# Fitting a nanobody to ferrous iron transport protein A

The surface covered here belongs to ferrous iron transport protein A from Gemmataceae. It takes in the start of the chain, a short helix and parts of neighboring strands and loops, mixing greasy side chains with polar and acidic ones. The binder is a 126-residue nanobody.

Target sequence: MVLPLDMLQAGEWGEVAEIAGQSPLLQRLAEMGLRTGCRIRMVQPGTPCLLDLGGCKLCLRADDCSHIYVRVVSPCNR

Starting nanobody: QVQLVESGGGLVQAGGSLRLSCAVSGRLSSKYFLGWFRQAPGKEREFVATIFWAIDSTLYADSVKGRFTISRDTAKNMVFLQMNSLKIEDTALYYCAVIKASSYRGLTDSRSVAYWGQGTQVTVSS

The two are predicted to dock like this:
């Protein structure tokens, strides 16, 4: 199922399926390697949310997280 | 406010098919999920299927996966449930629902439902 990134709970992984924004957030995430098919982990949901992208922790506002659509990845299926 | 009107229920033989419709009136947020729950006599309401209103993203209960298909028509403001290979245990009152969940896990919880329809009866006979 594909859903907004901010709907992940702590410890859950998502595979990026679609990015619906054209913001400075998108530019910084692209520099960090964010693209379709990459994996991202929700560290702490909230406003703001804390994410892990390739070992780097990122702190994003909920509005920015909601423009990133992910497929929830099973914890047993990495 | 949002109103939900289900239709398409009825009596059908086991192995048969039925299509439920849900007409939605009112304003829907792009953050809402639309879905179906069902309640058999003497049981709690249980999750059946949901679709993310903004994109064509779906989730099914294990008991209906592969047999039921949820779809939406955003132009007509409608949600559908195609039910194939019906079994006697699918007999229930089926509710259309608007789901306002803050997490993936909340999507299957009836307590996350903001608006319920009146329900449409599906009866499967052998």

Every structure and outcome below is computed, and none comes from a measurement. Residues are numbered straight along each chain, without an antibody numbering scheme. Each trial is compared with the parent sequence, meaning the best design so far. Swaps are always in the nanobody and come in groups, so an outcome belongs to the whole group.

## Trial 1: tyrosine 104 to glutamate, arginine 105 to asparagine

This pair of swaps in CDR3, the third binding loop, scores below the starting sequence. It trades an aromatic ring and a positive charge for an acid and an amide. Neither design settles into a dependable position on the target, so contacts cannot explain the drop.

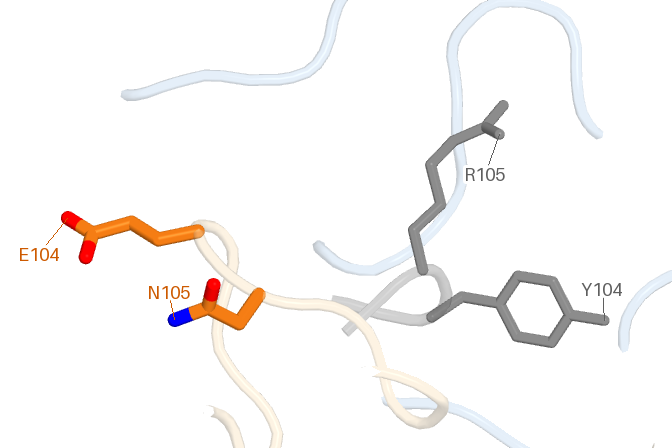
Tyrosine 104 to glutamate and arginine 105 to asparagine, with the old binder laid onto the new pose, old side chains gray, new ones orange, and no target residue (blue in these close-ups) near enough to draw. Only one of the repeated predictions is pictured each time, with dashes for its possible hydrogen bonds; some don't hold up in repeat predictions, and the text doesn't count them.

## Trial 2: serine 57 to isoleucine, serine 103 to leucine

Replacing these two serines, in CDR2 and CDR3, is predicted to diminish binding. Both swaps add greasy surface, but the nanobody's placement remains too uncertain to say why the design fares worse.

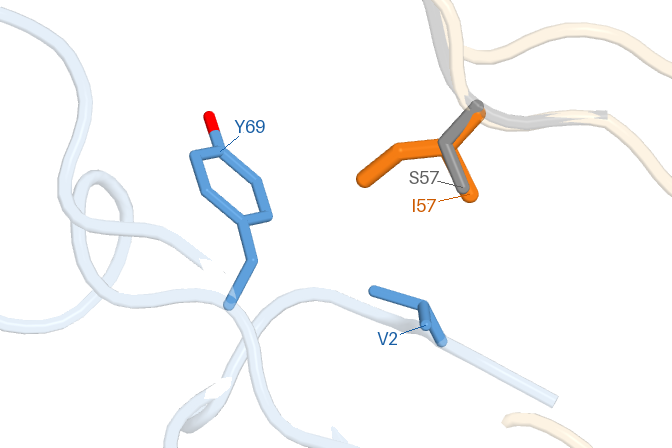
Serine 57 to isoleucine near target Val2 and Tyr69, with the old binder laid onto the new pose.

## Trial 3: serine 102 to arginine, serine 103 to tryptophan, tyrosine 104 to tryptophan

The three CDR3 swaps are predicted to boost binding, and they give the first credible pose. Trp104 rests against the target's Leu3, Met7 and Val72, and makes a backbone-to-backbone hydrogen bond with Met7. Trp103 lies on target Gln9, and both tryptophans hydrogen-bond to target Glu12. Arg102 only grazes the target's Asp6 and Met7.

Tryptophan combines a broad nonpolar face with a hydrogen-bond donor, which plausibly suits a greasy patch bordered by an acid. This design becomes the parent sequence.

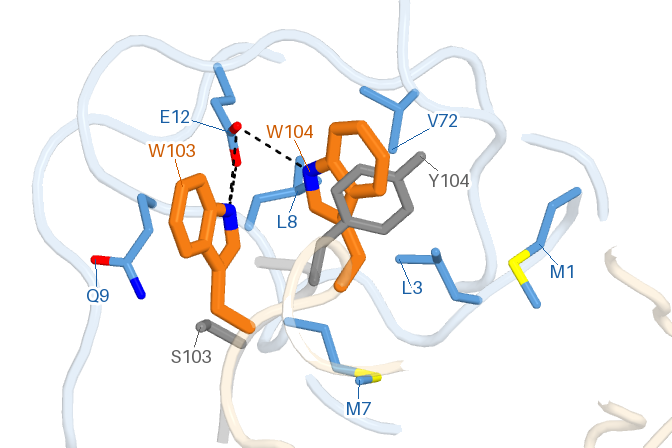
Serine 103 to tryptophan and tyrosine 104 to tryptophan, with target residues including Leu3, Met7, Gln9, Glu12 and Val72.

## Trial 4: lysine 31 to asparagine, leucine 59 to phenylalanine, arginine 102 to tryptophan

This variant scores below the parent sequence. In CDR1, Lys31 brushes the target's Asp6 and Ser66, while Asn31 reaches only Ser66. Phe59 sits on target Met1 as the leucine does, and Trp102 touches the target as lightly as the arginine. The nanobody's Phe33 also loses its contact with Met1. Removing two positive charges near the acidic Asp6 may contribute to the decline.

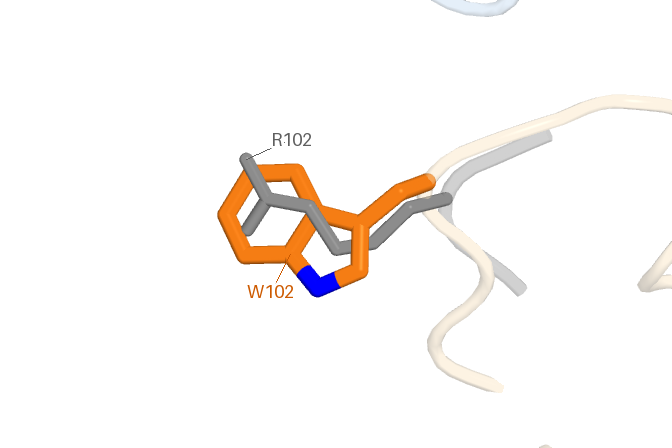
Arginine 102 to tryptophan, with no target residue near enough to draw.

## Trial 5: phenylalanine 33 to leucine, serine 57 to tyrosine

With these swaps the design scores far below the parent sequence, and its pose becomes unreliable. In the parent, Phe33 covers the target's Met1 and Met7, while Ser57 nestles against target Val2 and hydrogen-bonds to its backbone. Leucine offers less surface to the methionines, and tyrosine is probably too long to make serine's close bond.

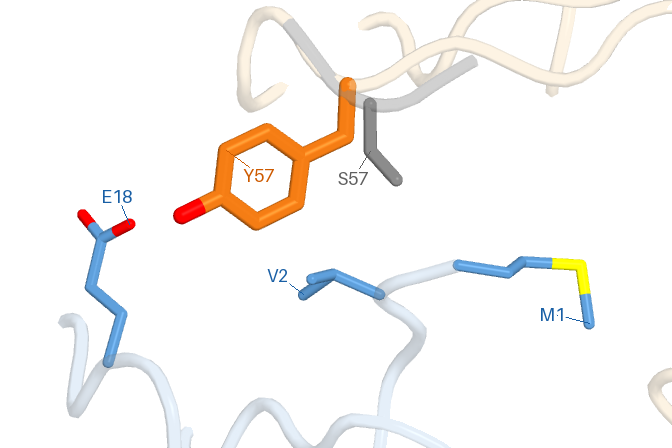
Serine 57 to tyrosine, beside target Met1, Val2 and Glu18.

## Trial 6: leucine 59 to threonine, leucine 107 to phenylalanine

Predicted binding diminishes sharply, leaving no trustworthy pose. Both parent leucines lean on target Met1, and Leu107, in CDR3, also meets Met7. Threonine is shorter and more polar, while phenylalanine is larger and flatter, so either could spoil the fit around the methionines.

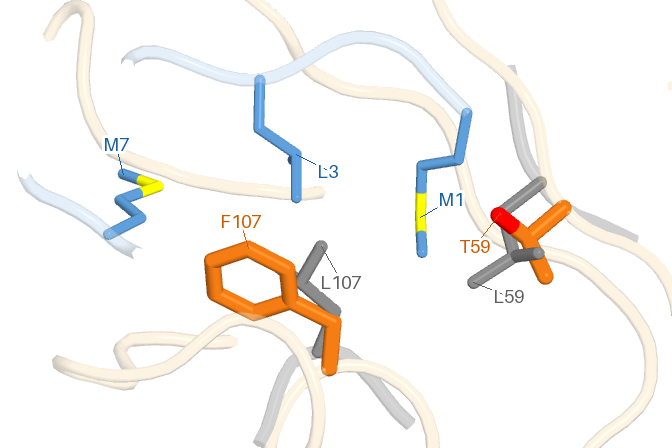
Leucine 59 to threonine and leucine 107 to phenylalanine, with target Met1, Leu3 and Met7.

## Trial 7: phenylalanine 33 to methionine, tryptophan 104 to arginine

The result scores below the parent sequence and cannot be placed with confidence. It gives up the ring that covers target Met1 and Met7, along with the one lying on Leu3, Met7 and Val72. Arginine could in principle pair with target Glu12, but it is probably a poor substitute on the nonpolar part of that patch.

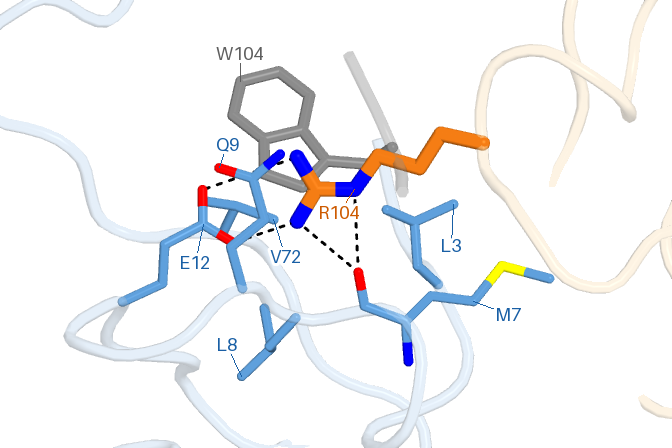
Tyrosine-free position 104, changed from tryptophan to arginine, among target Leu3, Met7, Leu8, Gln9, Glu12 and Val72.

## Trial 8: tyrosine 32 to aspartate, isoleucine 55 to leucine

Together these swaps score above the parent sequence, and both are carried forward. Position 32, in CDR1, has no lasting contact with the target in either form. In CDR2, Ile55 touches the target's Val2 and Tyr69, whereas Leu55 keeps only Tyr69. The contacts do not account for the gain.

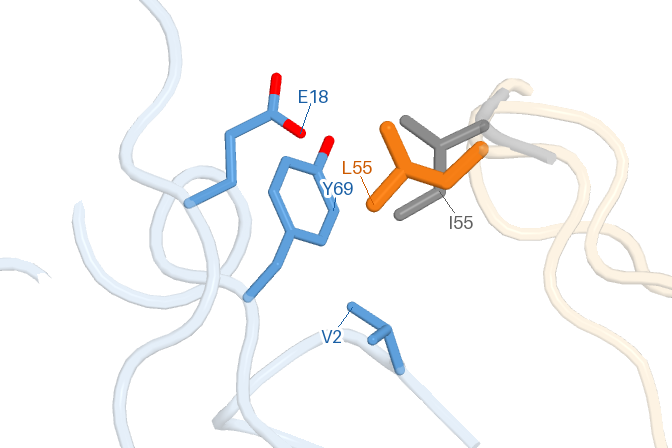
Isoleucine 55 to leucine, near target Val2, Glu18 and Tyr69.

## Trial 9: phenylalanine 52 to valine, alanine 101 to glycine

Shrinking these two side chains is predicted to diminish binding greatly, and the pose is no longer dependable. In the parent, Phe52 in CDR2 spans the target's Pro4 and Tyr69, and Ala101 just reaches target Met7. Valine probably cannot bridge the same two rings, and glycine may loosen CDR3.

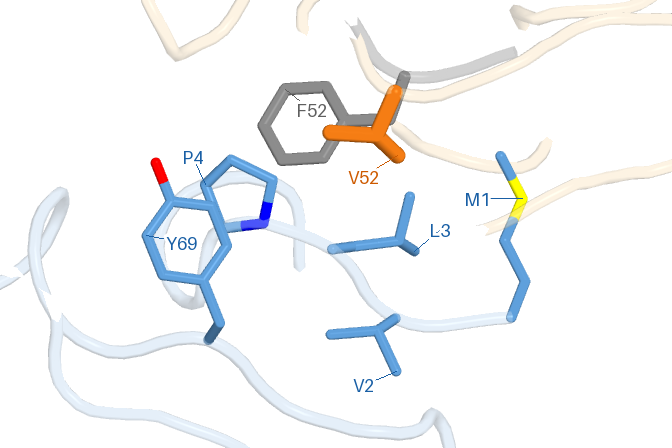
Phenylalanine 52 to valine, with target residues including Leu3, Pro4 and Tyr69.

## Trial 10: serine 57 to glutamate, arginine 105 to methionine

This pair scores far below the parent sequence and yields no convincing pose. The parent's Ser57 bonds to the backbone of target Val2, and its Arg105 sits at the fringe of target Glu12. Glutamate replaces a compact hydroxyl with a longer, charged group, while methionine removes a positive charge near an acid. Either change could be costly.

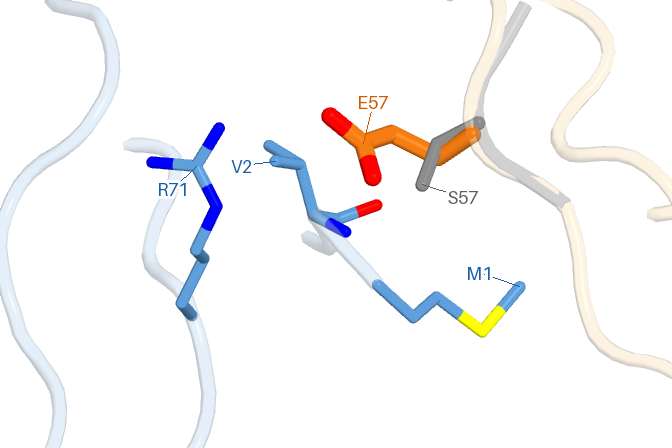
Serine 57 to glutamate near target Met1, Val2 and Arg71, with the variant laid onto the earlier design's pose.

## Trial 11: tryptophan 103 to asparagine, tryptophan 104 to tyrosine

A large drop in predicted binding follows these swaps. Asn103 still touches target Gln9, and Tyr104 still rests on target Leu3 and Val72. However, both hydrogen bonds to target Glu12 disappear, as do position 103's packing against it and position 104's backbone bond with target Met7. Since much of the packing survives, the polar links seem to be an important part of what the tryptophans provide.

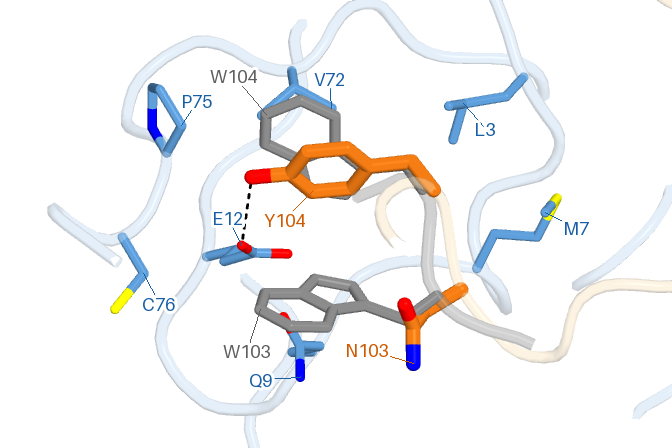
Tryptophan 103 to asparagine and tryptophan 104 to tyrosine, with target residues including Leu3, Met7, Gln9, Glu12 and Val72.

## Trial 12: leucine 55 to glutamate, arginine 105 to lysine, leucine 107 to tyrosine

The trio scores far below the parent sequence, with no reliable placement on the target. Glutamate puts a charge where Leu55 meets target Tyr69, and tyrosine adds bulk where Leu107 meets target Met1 and Met7. Lysine preserves the charge of Arg105 near target Glu12, so the two leucine swaps look chemically more disruptive, though their effects cannot be separated.

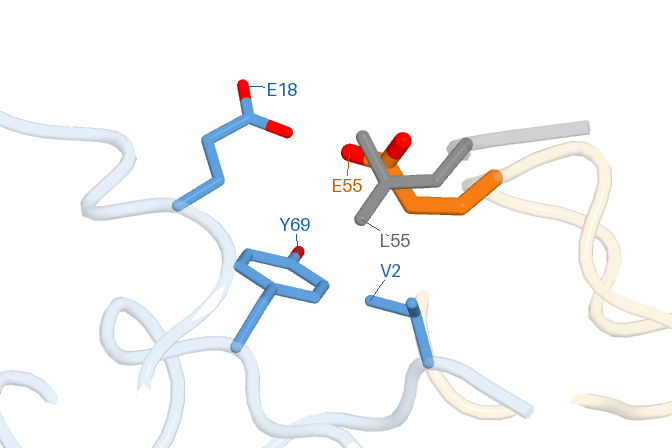
Leucine 55 to glutamate, near target Val2, Glu18 and Tyr69.

## Trial 13: leucine 59 to glutamine, leucine 107 to alanine

Here binding is predicted to diminish steeply, and the pose again becomes uncertain. Glutamine brings a polar group to the contact with target Met1, and alanine removes most of the side chain that reaches Met1 and Met7. Designs with larger and smaller residues at 107 have now both lost, hinting that leucine's size fits, although other swaps accompany each.

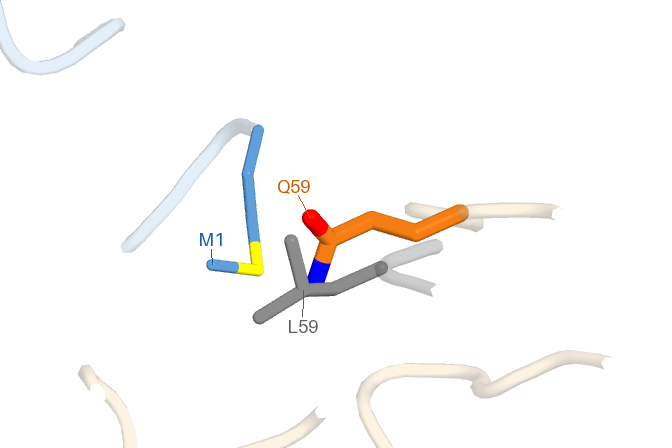
Leucine 59 to glutamine, beside target Met1.

## Trial 14: lysine 31 to arginine, aspartate 109 to serine

These swaps are predicted to boost binding, and they join the parent sequence. By now Lys31 forms a salt bridge with target Asp6. Arg31 keeps that bridge and also lies against target Pro4, so its broad, flat tip may be doing two jobs. Position 109, in CDR3, makes no consistent contact before or after, and the nanobody's Leu107 loses its contact with target Met1.

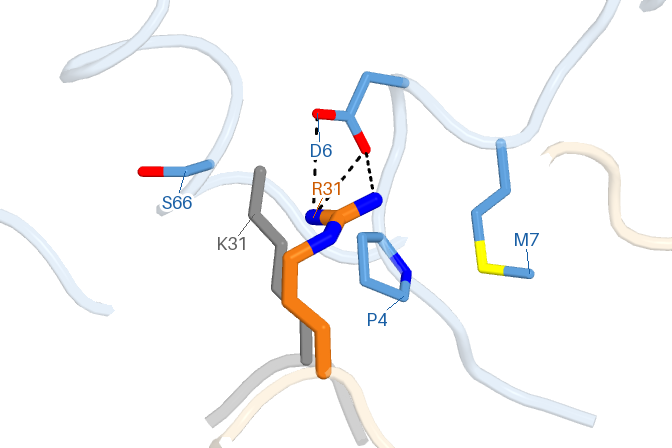
Lysine 31 to arginine, with target Pro4, Asp6, Met7 and Ser66.

## Trial 15: threonine 50 to serine, leucine 55 to valine

The two CDR2 swaps score below the parent sequence. Ser50 gives up threonine's faint contact with target Met1, Val55 no longer holds onto target Tyr69, and the nanobody's Phe52 slips off target Leu3. Both isoleucine and leucine reach Tyr69 from position 55, which suggests that valine is too short.

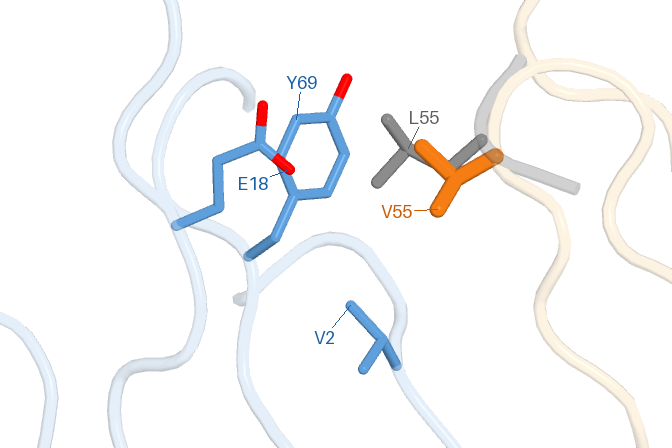
Leucine 55 to valine, near target Val2, Glu18 and Tyr69.

## Trial 16: leucine 34 to methionine, aspartate 56 to glycine

This design scores above the parent sequence, and both swaps are kept. Neither position 34 in CDR1 nor position 56 in CDR2 contacts the target consistently, before or after. An effect on loop shape is possible, but the contacts offer no explanation.

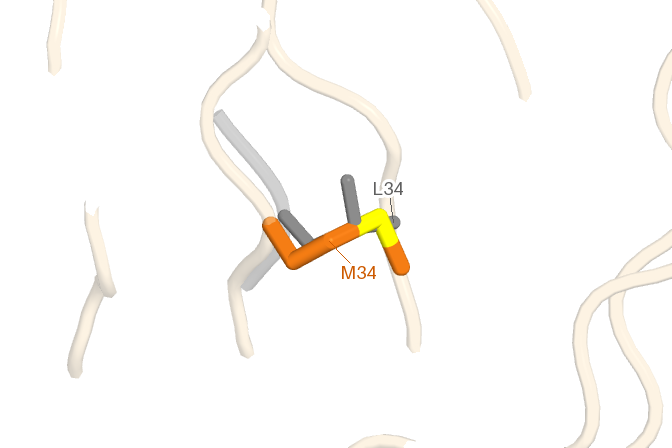
Leucine 34 to methionine, with no target residue near enough to draw.

## The best design

The design from trial 16 is the best overall, combining the swaps of trials 3, 8, 14 and 16. It scores far above the start, and its predicted interface is moderately confident.

Final nanobody: QVQLVESGGGLVQAGGSLRLSCAVSGRLSSRDFMGWFRQAPGKEREFVATIFWALGSTLYADSVKGRFTISRDTAKNMVFLQMNSLKIEDTALYYCAVIKARWWRGLTSSRSVAYWGQGTQVTVSS

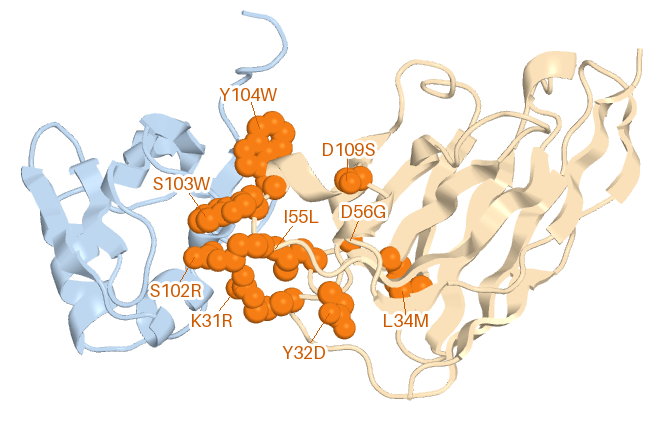
The whole final complex, with the target pale blue, the nanobody pale orange and side chains that differ from the start as orange spheres.

## What this target wants from a binder

The predictions favor tryptophans at nanobody positions 103 and 104. In the final model, Trp104 covers the target's Leu3, Met7, Leu8, Glu12, Val72 and Pro75, with hydrogen bonds to Glu12 and the Met7 backbone. Trp103 lies across target Met7, Leu8, Gln9 and Pro45.

Around them, the models favor nonpolar side chains of the right size: Phe33 on the target's Met1 and Met7, Phe52 on Leu3, Pro4 and Tyr69, Leu55 on Tyr69, and Leu107 on Met7. The small Ser57 supplies a hydrogen bond to the target's Val2 backbone. Arginines meet the target's acidic residues, with Arg31 forming a salt bridge to Asp6, Arg105 one to Glu12, and Arg102 bonding to the Asp6 backbone.

The predictions disfavor designs that replace the aromatic residues at 33, 52, 103 or 104, enlarge position 57, shorten or charge position 55, or exchange the leucines at 59 and 107. They also lean against removing positive charge near the target's Asp6 and Glu12. Because no swap is tested alone, each of these preferences remains an inference.